Researcher: The target is the SH2 domain of human growth factor receptor-bound protein 2: WFFGKIPRAKAEEMLSKQRHDGAFLIRESESAPGDFSLSVKFGNDVQHFKVLRDGAGKYFLWVVKFNSLNELVDYHRSTSVSRNQQIFLRDIE

The starting antibody Fv is: VH: QVQLQESGAGLVKPSETLSLTCGVAGGSISSYPWSWIRQPPGKGLEWIGEIYVRAKPIYNPSLKSRVTISVDTSKSQFSLKLSSVTAADTAVYYCARAGSFDLNASYFAYWGQGTLVTVSS VL: DIQMTQSPSILSASVGDRVTITCRASQSVAPLVAWYQQKPGKAPTLVIYDASKLHSGVPSRFSGTESGTEFTLTISSLQPDDFATYYCQQASFTPYTFGQGTKLEIK

Co-folded model of the target and the binder:
Amino acid sequence: WFFGKIPRAKAEEMLSKQRHDGAFLIRESESAPGDFSLSVKFGNDVQHFKVLRDGAGKYFLWVVKFNSLNELVDYHRSTSVSRNQQIFLRDIE
Amino acid sequence: QVQLQESGAGLVKPSETLSLTCGVAGGSISSYPWSWIRQPPGKGLEWIGEIYVRAKPIYNPSLKSRVTISVDTSKSQFSLKLSSVTAADTAVYYCARAGSFDLNASYFAYWGQGTLVTVSS
Amino acid sequence: DIQMTQSPSILSASVGDRVTITCRASQSVAPLVAWYQQKPGKAPTLVIYDASKLHSGVPSRFSGTESGTEFTLTISSLQPDDFATYYCQQASFTPYTFGQGTKLEIK
Repeated sequence: WFFGKIPRAKAEEMLSKQRHDGAFLIRESESAPGDFSLSVKFGNDVQHFKVLRDGAGKYFLWVVKFNSLNELVDYHRSTSVSRNQQIFLRDIE
Repeated sequence: QVQLQESGAGLVKPSETLSLTCGVAGGSISSYPWSWIRQPPGKGLEWIGEIYVRAKPIYNPSLKSRVTISVDTSKSQFSLKLSSVTAADTAVYYCARAGSFDLNASYFAYWGQGTLVTVSS
Repeated sequence: DIQMTQSPSILSASVGDRVTITCRASQSVAPLVAWYQQKPGKAPTLVIYDASKLHSGVPSRFSGTESGTEFTLTISSLQPDDFATYYCQQASFTPYTFGQGTKLEIK
């Protein structure tokens, strides 16, 4: 699920071809070197979420913090990434 | 670059509905969350709510029973309706765009000029 | 709702001074704090986002720091254009909330 430095528009193109809501990737942010973004398919949309870091270097989207991107991803397979909708992460096919 | 412009009536009678429109130029309305923020004269800022075009709006709980935010993508506009207004709703109203298309990072990088709405008999 | 408490309410300073404005959150919001500058009759303008990141076009004399629930905005060498009201804002939980403001005035 890690795609490195790809543009946001490329992530949208790739994920729009996926069949399942929750199909996702993690990419390196274009505008903020060293930051990561999570891109997720939902319906005819691709939504983007910033992967935040705290002072201890832990990763998070909202409140719950993780020691790695793998743990963040695995948690969000069963806990929605969105506050507005139920969106659970699923591997791309 | 994106530009935002508030428009609507500057005077509203008590118990009536405040209605404002934000025109968006120089950018895609579909790509970002959009917010309404207000500031009573001489006072601080209050976030009213946000809309992302493909999701339901999120409202400040203090206002949610009276507020509706909607978007019209064909006109590149989003709007605010606040019902049953009182003098406490007198404020400068701003529309704003989030600084990022990331949905979990709601800081406001672009603001309209603001429009004063006075609630008075 | 998360309370954002700014101090001081009014800060008097001279051109060339180093000034610091503090914002304290009622619970953990780090790093999702932004700082805005507002001049009379104008809309706020973004200065700092994510506690410490400088918005595009903002002079490098502005900086932000975080420590626990305390956030600071610092201007290293105050310029005439910097006299304004400053607001912090937390972006971690809805409703998004602003501090009460700090008016930075000429001494």

Modeller: Every structure and outcome here is a computed prediction, with no laboratory measurement behind it.

Researcher: Numbering each chain sequentially, what happens with heavy-chain Arg54 to Lys and Phe101 to Tyr, plus light-chain Pro31 to Asn?

Modeller: Arg54 forms a salt bridge with target Asp45, Phe101 rests against target Arg8 and His48, and Pro31 makes little contact. Computed binding goes down. Tyr101 keeps the ring's contacts, but Lys54 lacks the salt bridge, which may contribute.

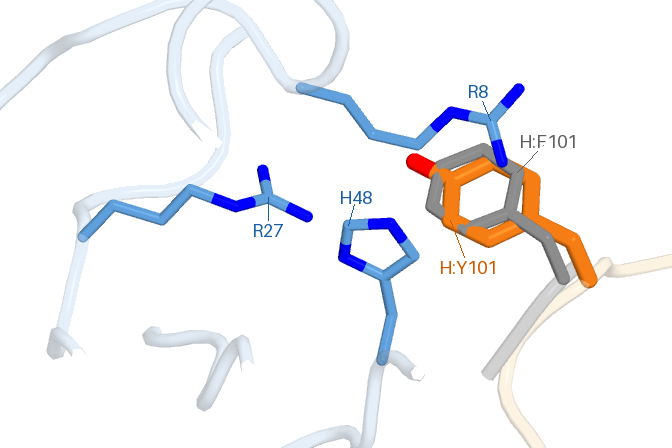
Heavy-chain Phe101 (gray) to Tyr (orange), with target Arg8, Arg27 and His48 (blue). Each close-up shows one of several predicted models, with close polar atoms joined by dashes; a bond that most other predictions lack is treated as absent in the text.

Researcher: What about heavy-chain Tyr52 to Ile and Ile58 to Phe, with light-chain Ala30 to Trp?

Modeller: Tyr52 hydrogen-bonds to target Asp45, Ile58 meets target Asn84, and Ala30 grazes target Phe60. The mutant underperforms in silico. Phe58 and Trp30 add contacts, but Ile52 has no hydroxyl to offer Asp45, a plausible cost.

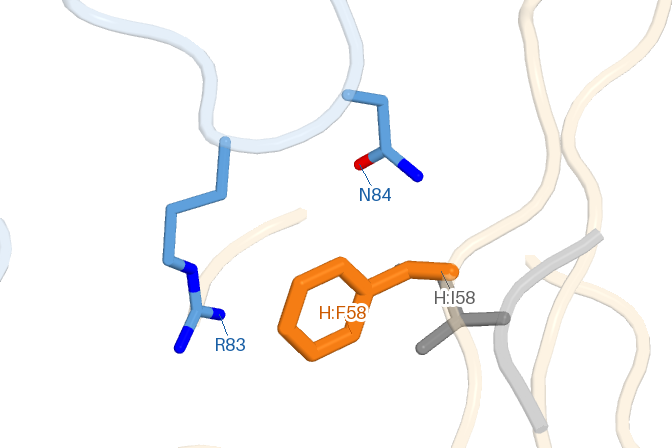
Heavy-chain Ile58 to Phe, with target Arg83 and Asn84.

Researcher: And heavy-chain Asn104 to Leu, with light-chain Lys53 to Gln and Ser92 to Tyr?

Modeller: Asn104 hydrogen-bonds to the target backbone at Lys50 and Leu61, Lys53 pairs with target Asp35, and Ser92 brushes target Trp62. Predicted affinity decreases sharply, and the antibody cannot be placed reliably. Leucine is similar in size but lacks the amide, so those hydrogen bonds may be important.

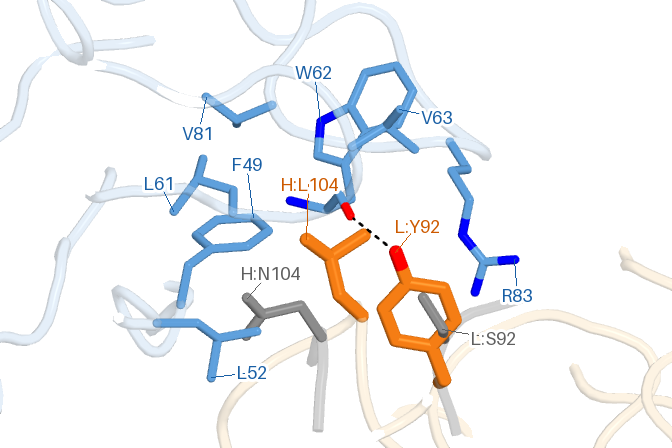
Heavy-chain Asn104 to Leu and light-chain Ser92 to Tyr, with target Phe49, Leu61 and Trp62.

Researcher: Suppose heavy-chain Phe101 to Tyr and light-chain Pro31 to Asn come with light-chain Thr94 to Gly?

Modeller: Phe101 lies against target Arg8 and His48, while Pro31 and Thr94 only skim the target. The modelled interface improves, making this the baseline. Tyr101 retains Arg8, and light-chain Phe93 moves from target Val63 to Trp62 and Arg83. Glycine may let that loop adjust, though keeping heavy-chain Arg54 also separates this mutant from the first.

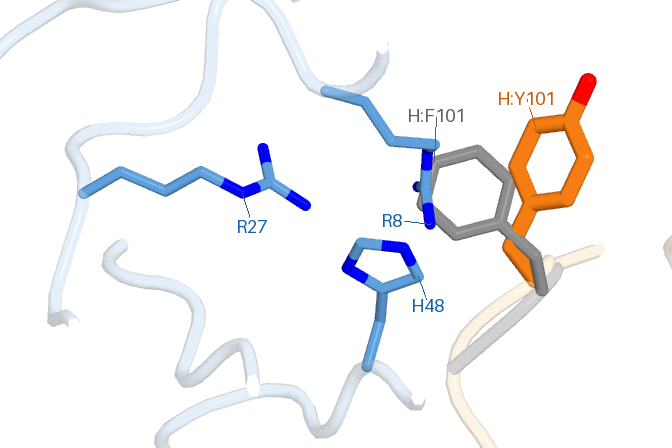
Heavy-chain Phe101 to Tyr, with target Arg8, Arg27 and His48.

Researcher: How about heavy-chain Glu50 to Gln and Asn104 to Ile, with light-chain Ala30 to Trp?

Modeller: Glu50 grazes target Arg83, Asn104 holds the target backbone, and Ala30 contacts target Phe60. Computed binding goes down steeply, leaving no dependable pose. Losing the Asn104 amide is again a likely cause.

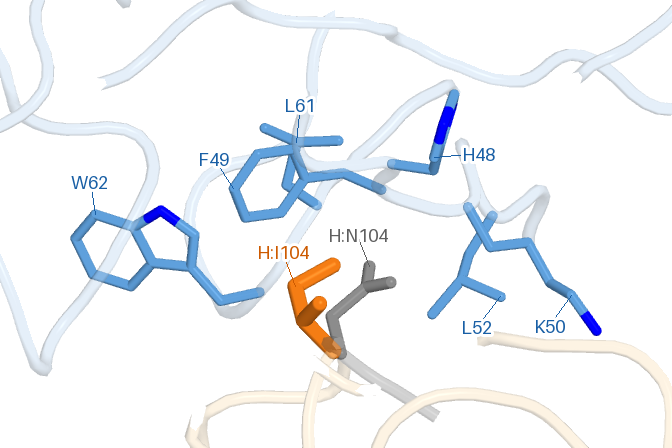
Heavy-chain Asn104 to Ile, with target Phe49, Lys50, Leu61 and Trp62.

Researcher: What follows from heavy-chain Ile58 to Leu and Ala98 to His, with light-chain Ser92 to Thr?

Modeller: Ile58 touches target Asn84, Ala98 has no stable contact, and Ser92 brushes target Trp62. Predicted affinity increases, and all three changes carry forward. Leu58 reaches target Arg83 as well as Asn84, while His98 and Thr92 make little or no contact. Leucine's different branching may fit better here.

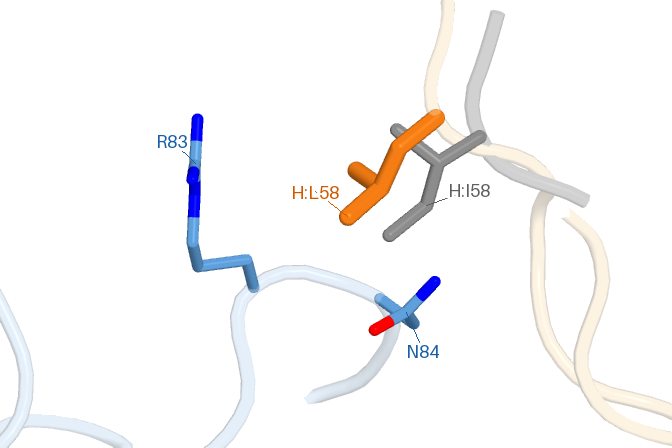
Heavy-chain Ile58 to Leu, with target Arg83 and Asn84.

Researcher: And heavy-chain Arg54 to Lys, Tyr101 to Glu and Leu103 to Ile?

Modeller: Arg54 now only skims target Gln85, Tyr101 meets target Arg8 and His48, and Leu103 lies against target Gln47 and Phe49. The modelled interface deteriorates badly. Lys54 and Glu101 form salt bridges with target Glu12 and Arg8 respectively, but the pose shifts and Ile103 loses Gln47. The charge pairs apparently cannot offset the disturbed fit.

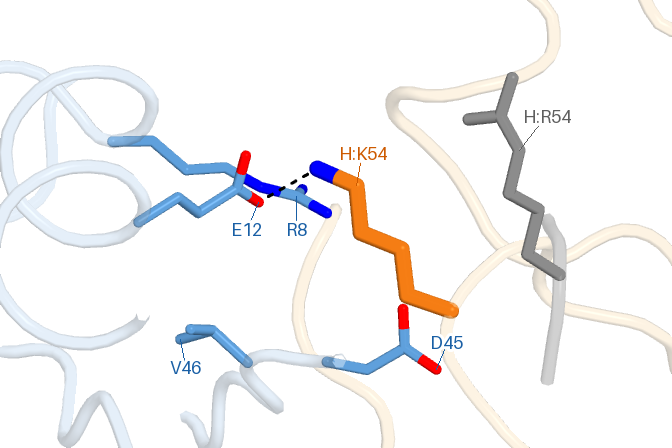
Heavy-chain Arg54 to Lys, with target Arg8, Glu12 and Asp45, the old binder overlaid on the new pose.

Researcher: What about heavy-chain Tyr52 to His and Arg54 to His, with light-chain Lys53 to Met?

Modeller: Tyr52 hydrogen-bonds to target Asp45, Arg54 grazes target Gln85, and Lys53 touches target Ala32 near the like-charged target Lys50. This underperforms the baseline in silico. His54 contacts Asp45, but His52 scarcely does, and Met53 loses contact. Losing tyrosine's reach may outweigh any relief from charge repulsion.

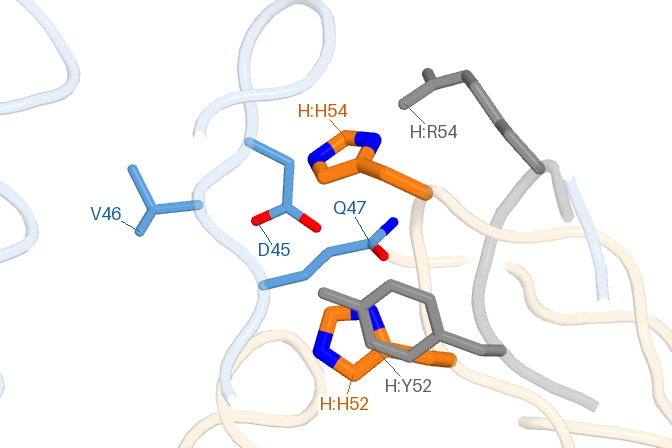
Heavy-chain Arg54 to His and Tyr52 to His, with target Asp45, Val46 and Gln47.

Researcher: And heavy-chain Lys56 to Leu, with light-chain Phe93 to Tyr and Tyr96 to Glu?

Modeller: Lys56 bonds through its backbone to target Asn84, Phe93 meets target Phe60, and Tyr96 brushes target Trp62 and Arg83. Predicted affinity is about unchanged, so the baseline stays. Leu56 keeps the backbone bond, Tyr93 hydrogen-bonds to Trp62's backbone, and Glu96 pairs with Arg83. Light-chain packing lost elsewhere may cancel these gains.

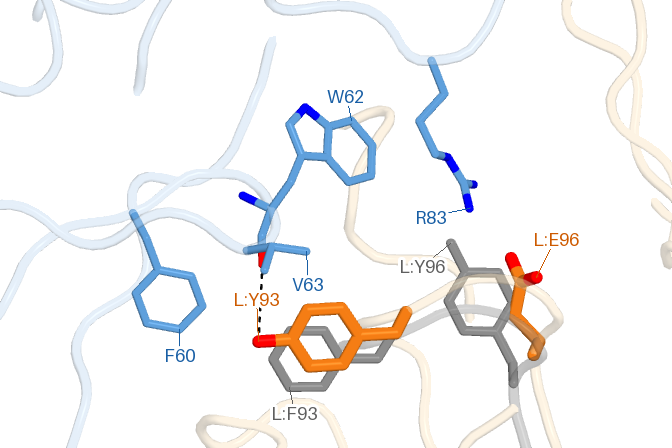
Light-chain Phe93 to Tyr and Tyr96 to Glu, with target Phe60, Trp62, Val63 and Arg83.

Researcher: How do heavy-chain Arg54 to Lys and light-chain Thr92 to Ser and Gly94 to Ser fare?

Modeller: All three old residues touch the target lightly, at Gln85, at Leu52 and Phe60, and at Arg83 respectively. Computed binding goes down. Lys54 gains a backbone bond to Gln85, but nearby antibody residues lose packing against target Leu52, Phe60 and Arg83, which suggests an indirect effect on loop shape.

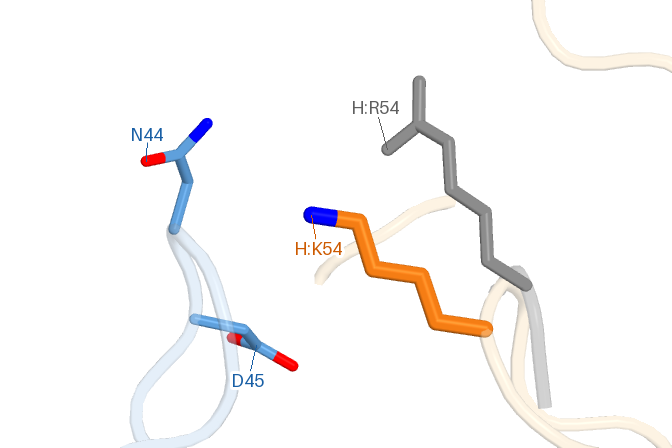
Heavy-chain Arg54 to Lys, with target Asn44 and Asp45.

Researcher: What of heavy-chain Ser31 to Trp, Lys56 to Leu and Asn104 to Met?

Modeller: Ser31 has no stable contact, Lys56 meets target Asn84, and Asn104 bonds to the target backbone beside Phe49 and Trp62. Predicted affinity decreases greatly, and the placement becomes uncertain. Leu56 has appeared in a neutral mutant, so suspicion falls more on Met104, which cannot replace the amide's bonds, though Trp31 may contribute.

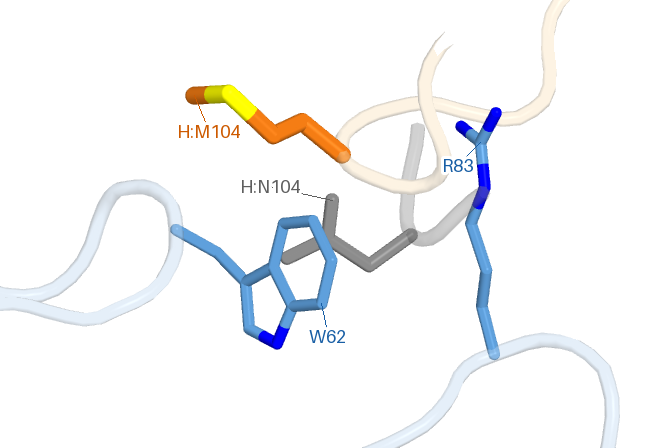
Heavy-chain Asn104 to Met, with target Trp62 and Arg83, the old binder overlaid on the new pose.

Researcher: And heavy-chain Arg54 to Lys and Ala105 to Ser, with light-chain Ala30 to Gly?

Modeller: Arg54 grazes target Gln85, Ala105 has no lasting contact, and Ala30 rests on target Leu52. The mutant outperforms in silico and becomes the baseline. In a shifted pose, Lys54 forms a salt bridge with target Glu12, heavy-chain Glu50 hydrogen-bonds to target Asn84, and the light-chain Ala91 backbone bonds to target Arg83. Ser105 and Gly30 make little contact. Since Lys54 also appears in losing mutants, the benefit probably depends on the combination.

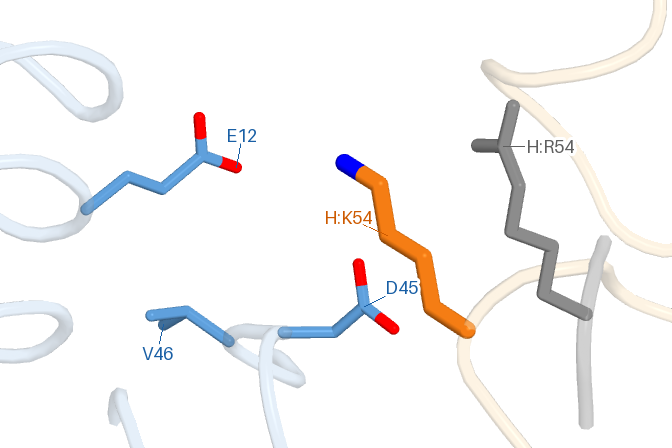
Heavy-chain Arg54 to Lys, with target Glu12, Asp45 and Val46, the old binder overlaid on the new pose.

Researcher: What about heavy-chain Leu103 to Gly and Ser105 to Ala, with light-chain Gly30 to Thr?

Modeller: Leu103 covers target Gln47 and Phe49 and bonds backbone to backbone with target His48, while Ser105 and Gly30 only skim the target. The modelled interface deteriorates. Gly103 keeps the His48 bond but has no side chain to pack, a loss that seems to outweigh Thr30's new contacts around target Phe60 and Val63.

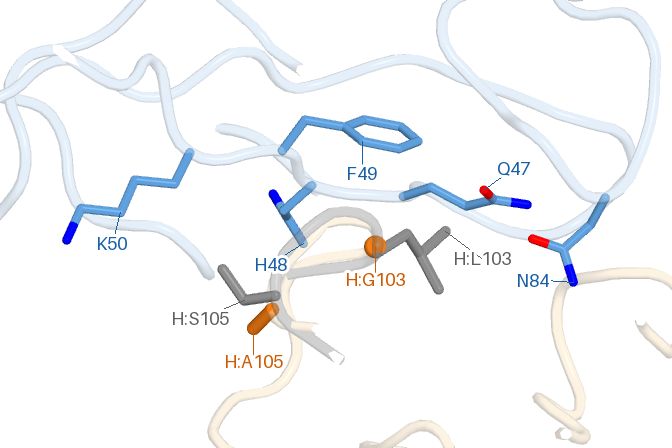
Heavy-chain Leu103 to Gly and Ser105 to Ala, with target Gln47, His48, Phe49 and Lys50.

Researcher: And heavy-chain Tyr101 to Gln and Asp102 to Tyr, with light-chain Gly30 to Ile?

Modeller: Tyr101 meets target Arg8 and His48, Asp102 lies along target His48 through Lys50, and Gly30 brushes target Trp62 and Val63. Computed binding goes down sharply. Gln101 and Tyr102 both hydrogen-bond to Arg8, but the pose shifts and heavy-chain Glu50 and Lys54 lose contacts. Moving the bulky ring from 101 to 102 may disrupt the fit.

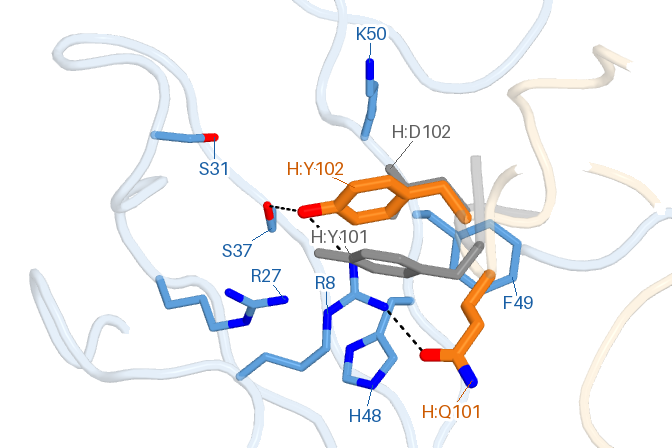
Heavy-chain Asp102 to Tyr and Tyr101 to Gln, with target Arg8, Ser37, His48 and Lys50.

Researcher: How about heavy-chain Ala55 to Gln, Asp102 to Lys and Asn104 to Tyr?

Modeller: Ala55 touches target Asn84, while Asp102 and Asn104 both lie against target Phe49 and Lys50. The mutant underperforms severely in silico. The antibody adopts a different pose, with Tyr104 against target Phe3, Ile6, Lys10 and Met14, and Lys102 without a steady partner. Positive charge near Lys50 and the missing amide at 104 plausibly disfavor the original site.

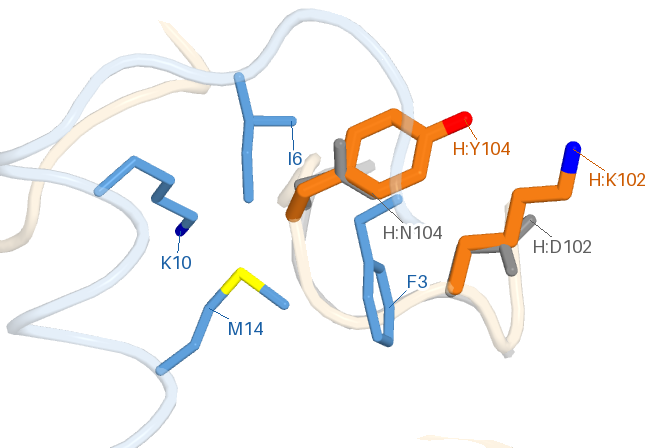
Heavy-chain Asn104 to Tyr and Asp102 to Lys, with target Phe3, Ile6, Lys10 and Met14, the old binder overlaid on the new pose.

Researcher: Which design is best overall?

Modeller: The current baseline, whose predicted binding is far better than the starting design's. It carries heavy-chain Lys54, Leu58, His98, Tyr101 and Ser105, with light-chain Gly30, Asn31, Thr92 and Gly94: VH: QVQLQESGAGLVKPSETLSLTCGVAGGSISSYPWSWIRQPPGKGLEWIGEIYVKAKPLYNPSLKSRVTISVDTSKSQFSLKLSSVTAADTAVYYCARHGSYDLNSSYFAYWGQGTLVTVSS VL: DIQMTQSPSILSASVGDRVTITCRASQSVGNLVAWYQQKPGKAPTLVIYDASKLHSGVPSRFSGTESGTEFTLTISSLQPDDFATYYCQQATFGPYTFGQGTKLEIK

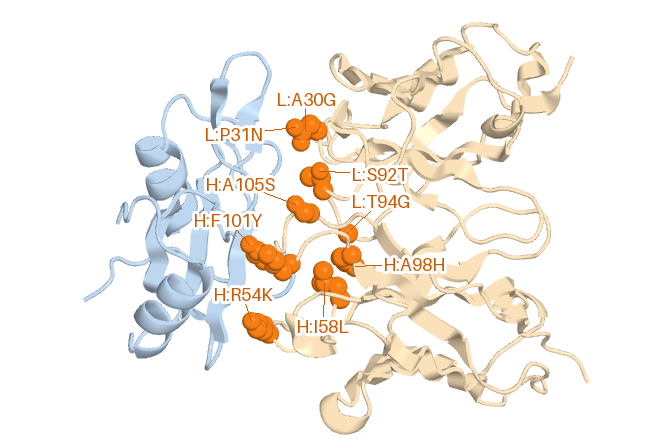
The final complex, with the target pale blue, the binder pale orange and changed side chains as orange spheres.

Researcher: What does this target want from a binder?

Modeller: The predictions favor a heavy-chain loop fitted along target Gln47 through Lys50: an aromatic ring at 101, a compact Asp102, Leu103 for packing, and especially Asn104, whose amide bonds to the target backbone. Around it, they favor heavy-chain Leu58 against target Arg83 and Asn84, light-chain Asp50 paired with target Lys50, and light-chain Leu32 and Phe93 on the hydrophobic target residues Leu52, Trp62 and Val63. Heavy-chain Lys54 can reach target Glu12, but its value depends on context.

In the heavy chain, they disfavor hydrophobic or aromatic residues at 104, bulk or positive charge at 102, and replacing Tyr52 or Leu103. Because the changes come in groups, each preference is an inference, and a new salt bridge alone is no guarantee of better predicted binding.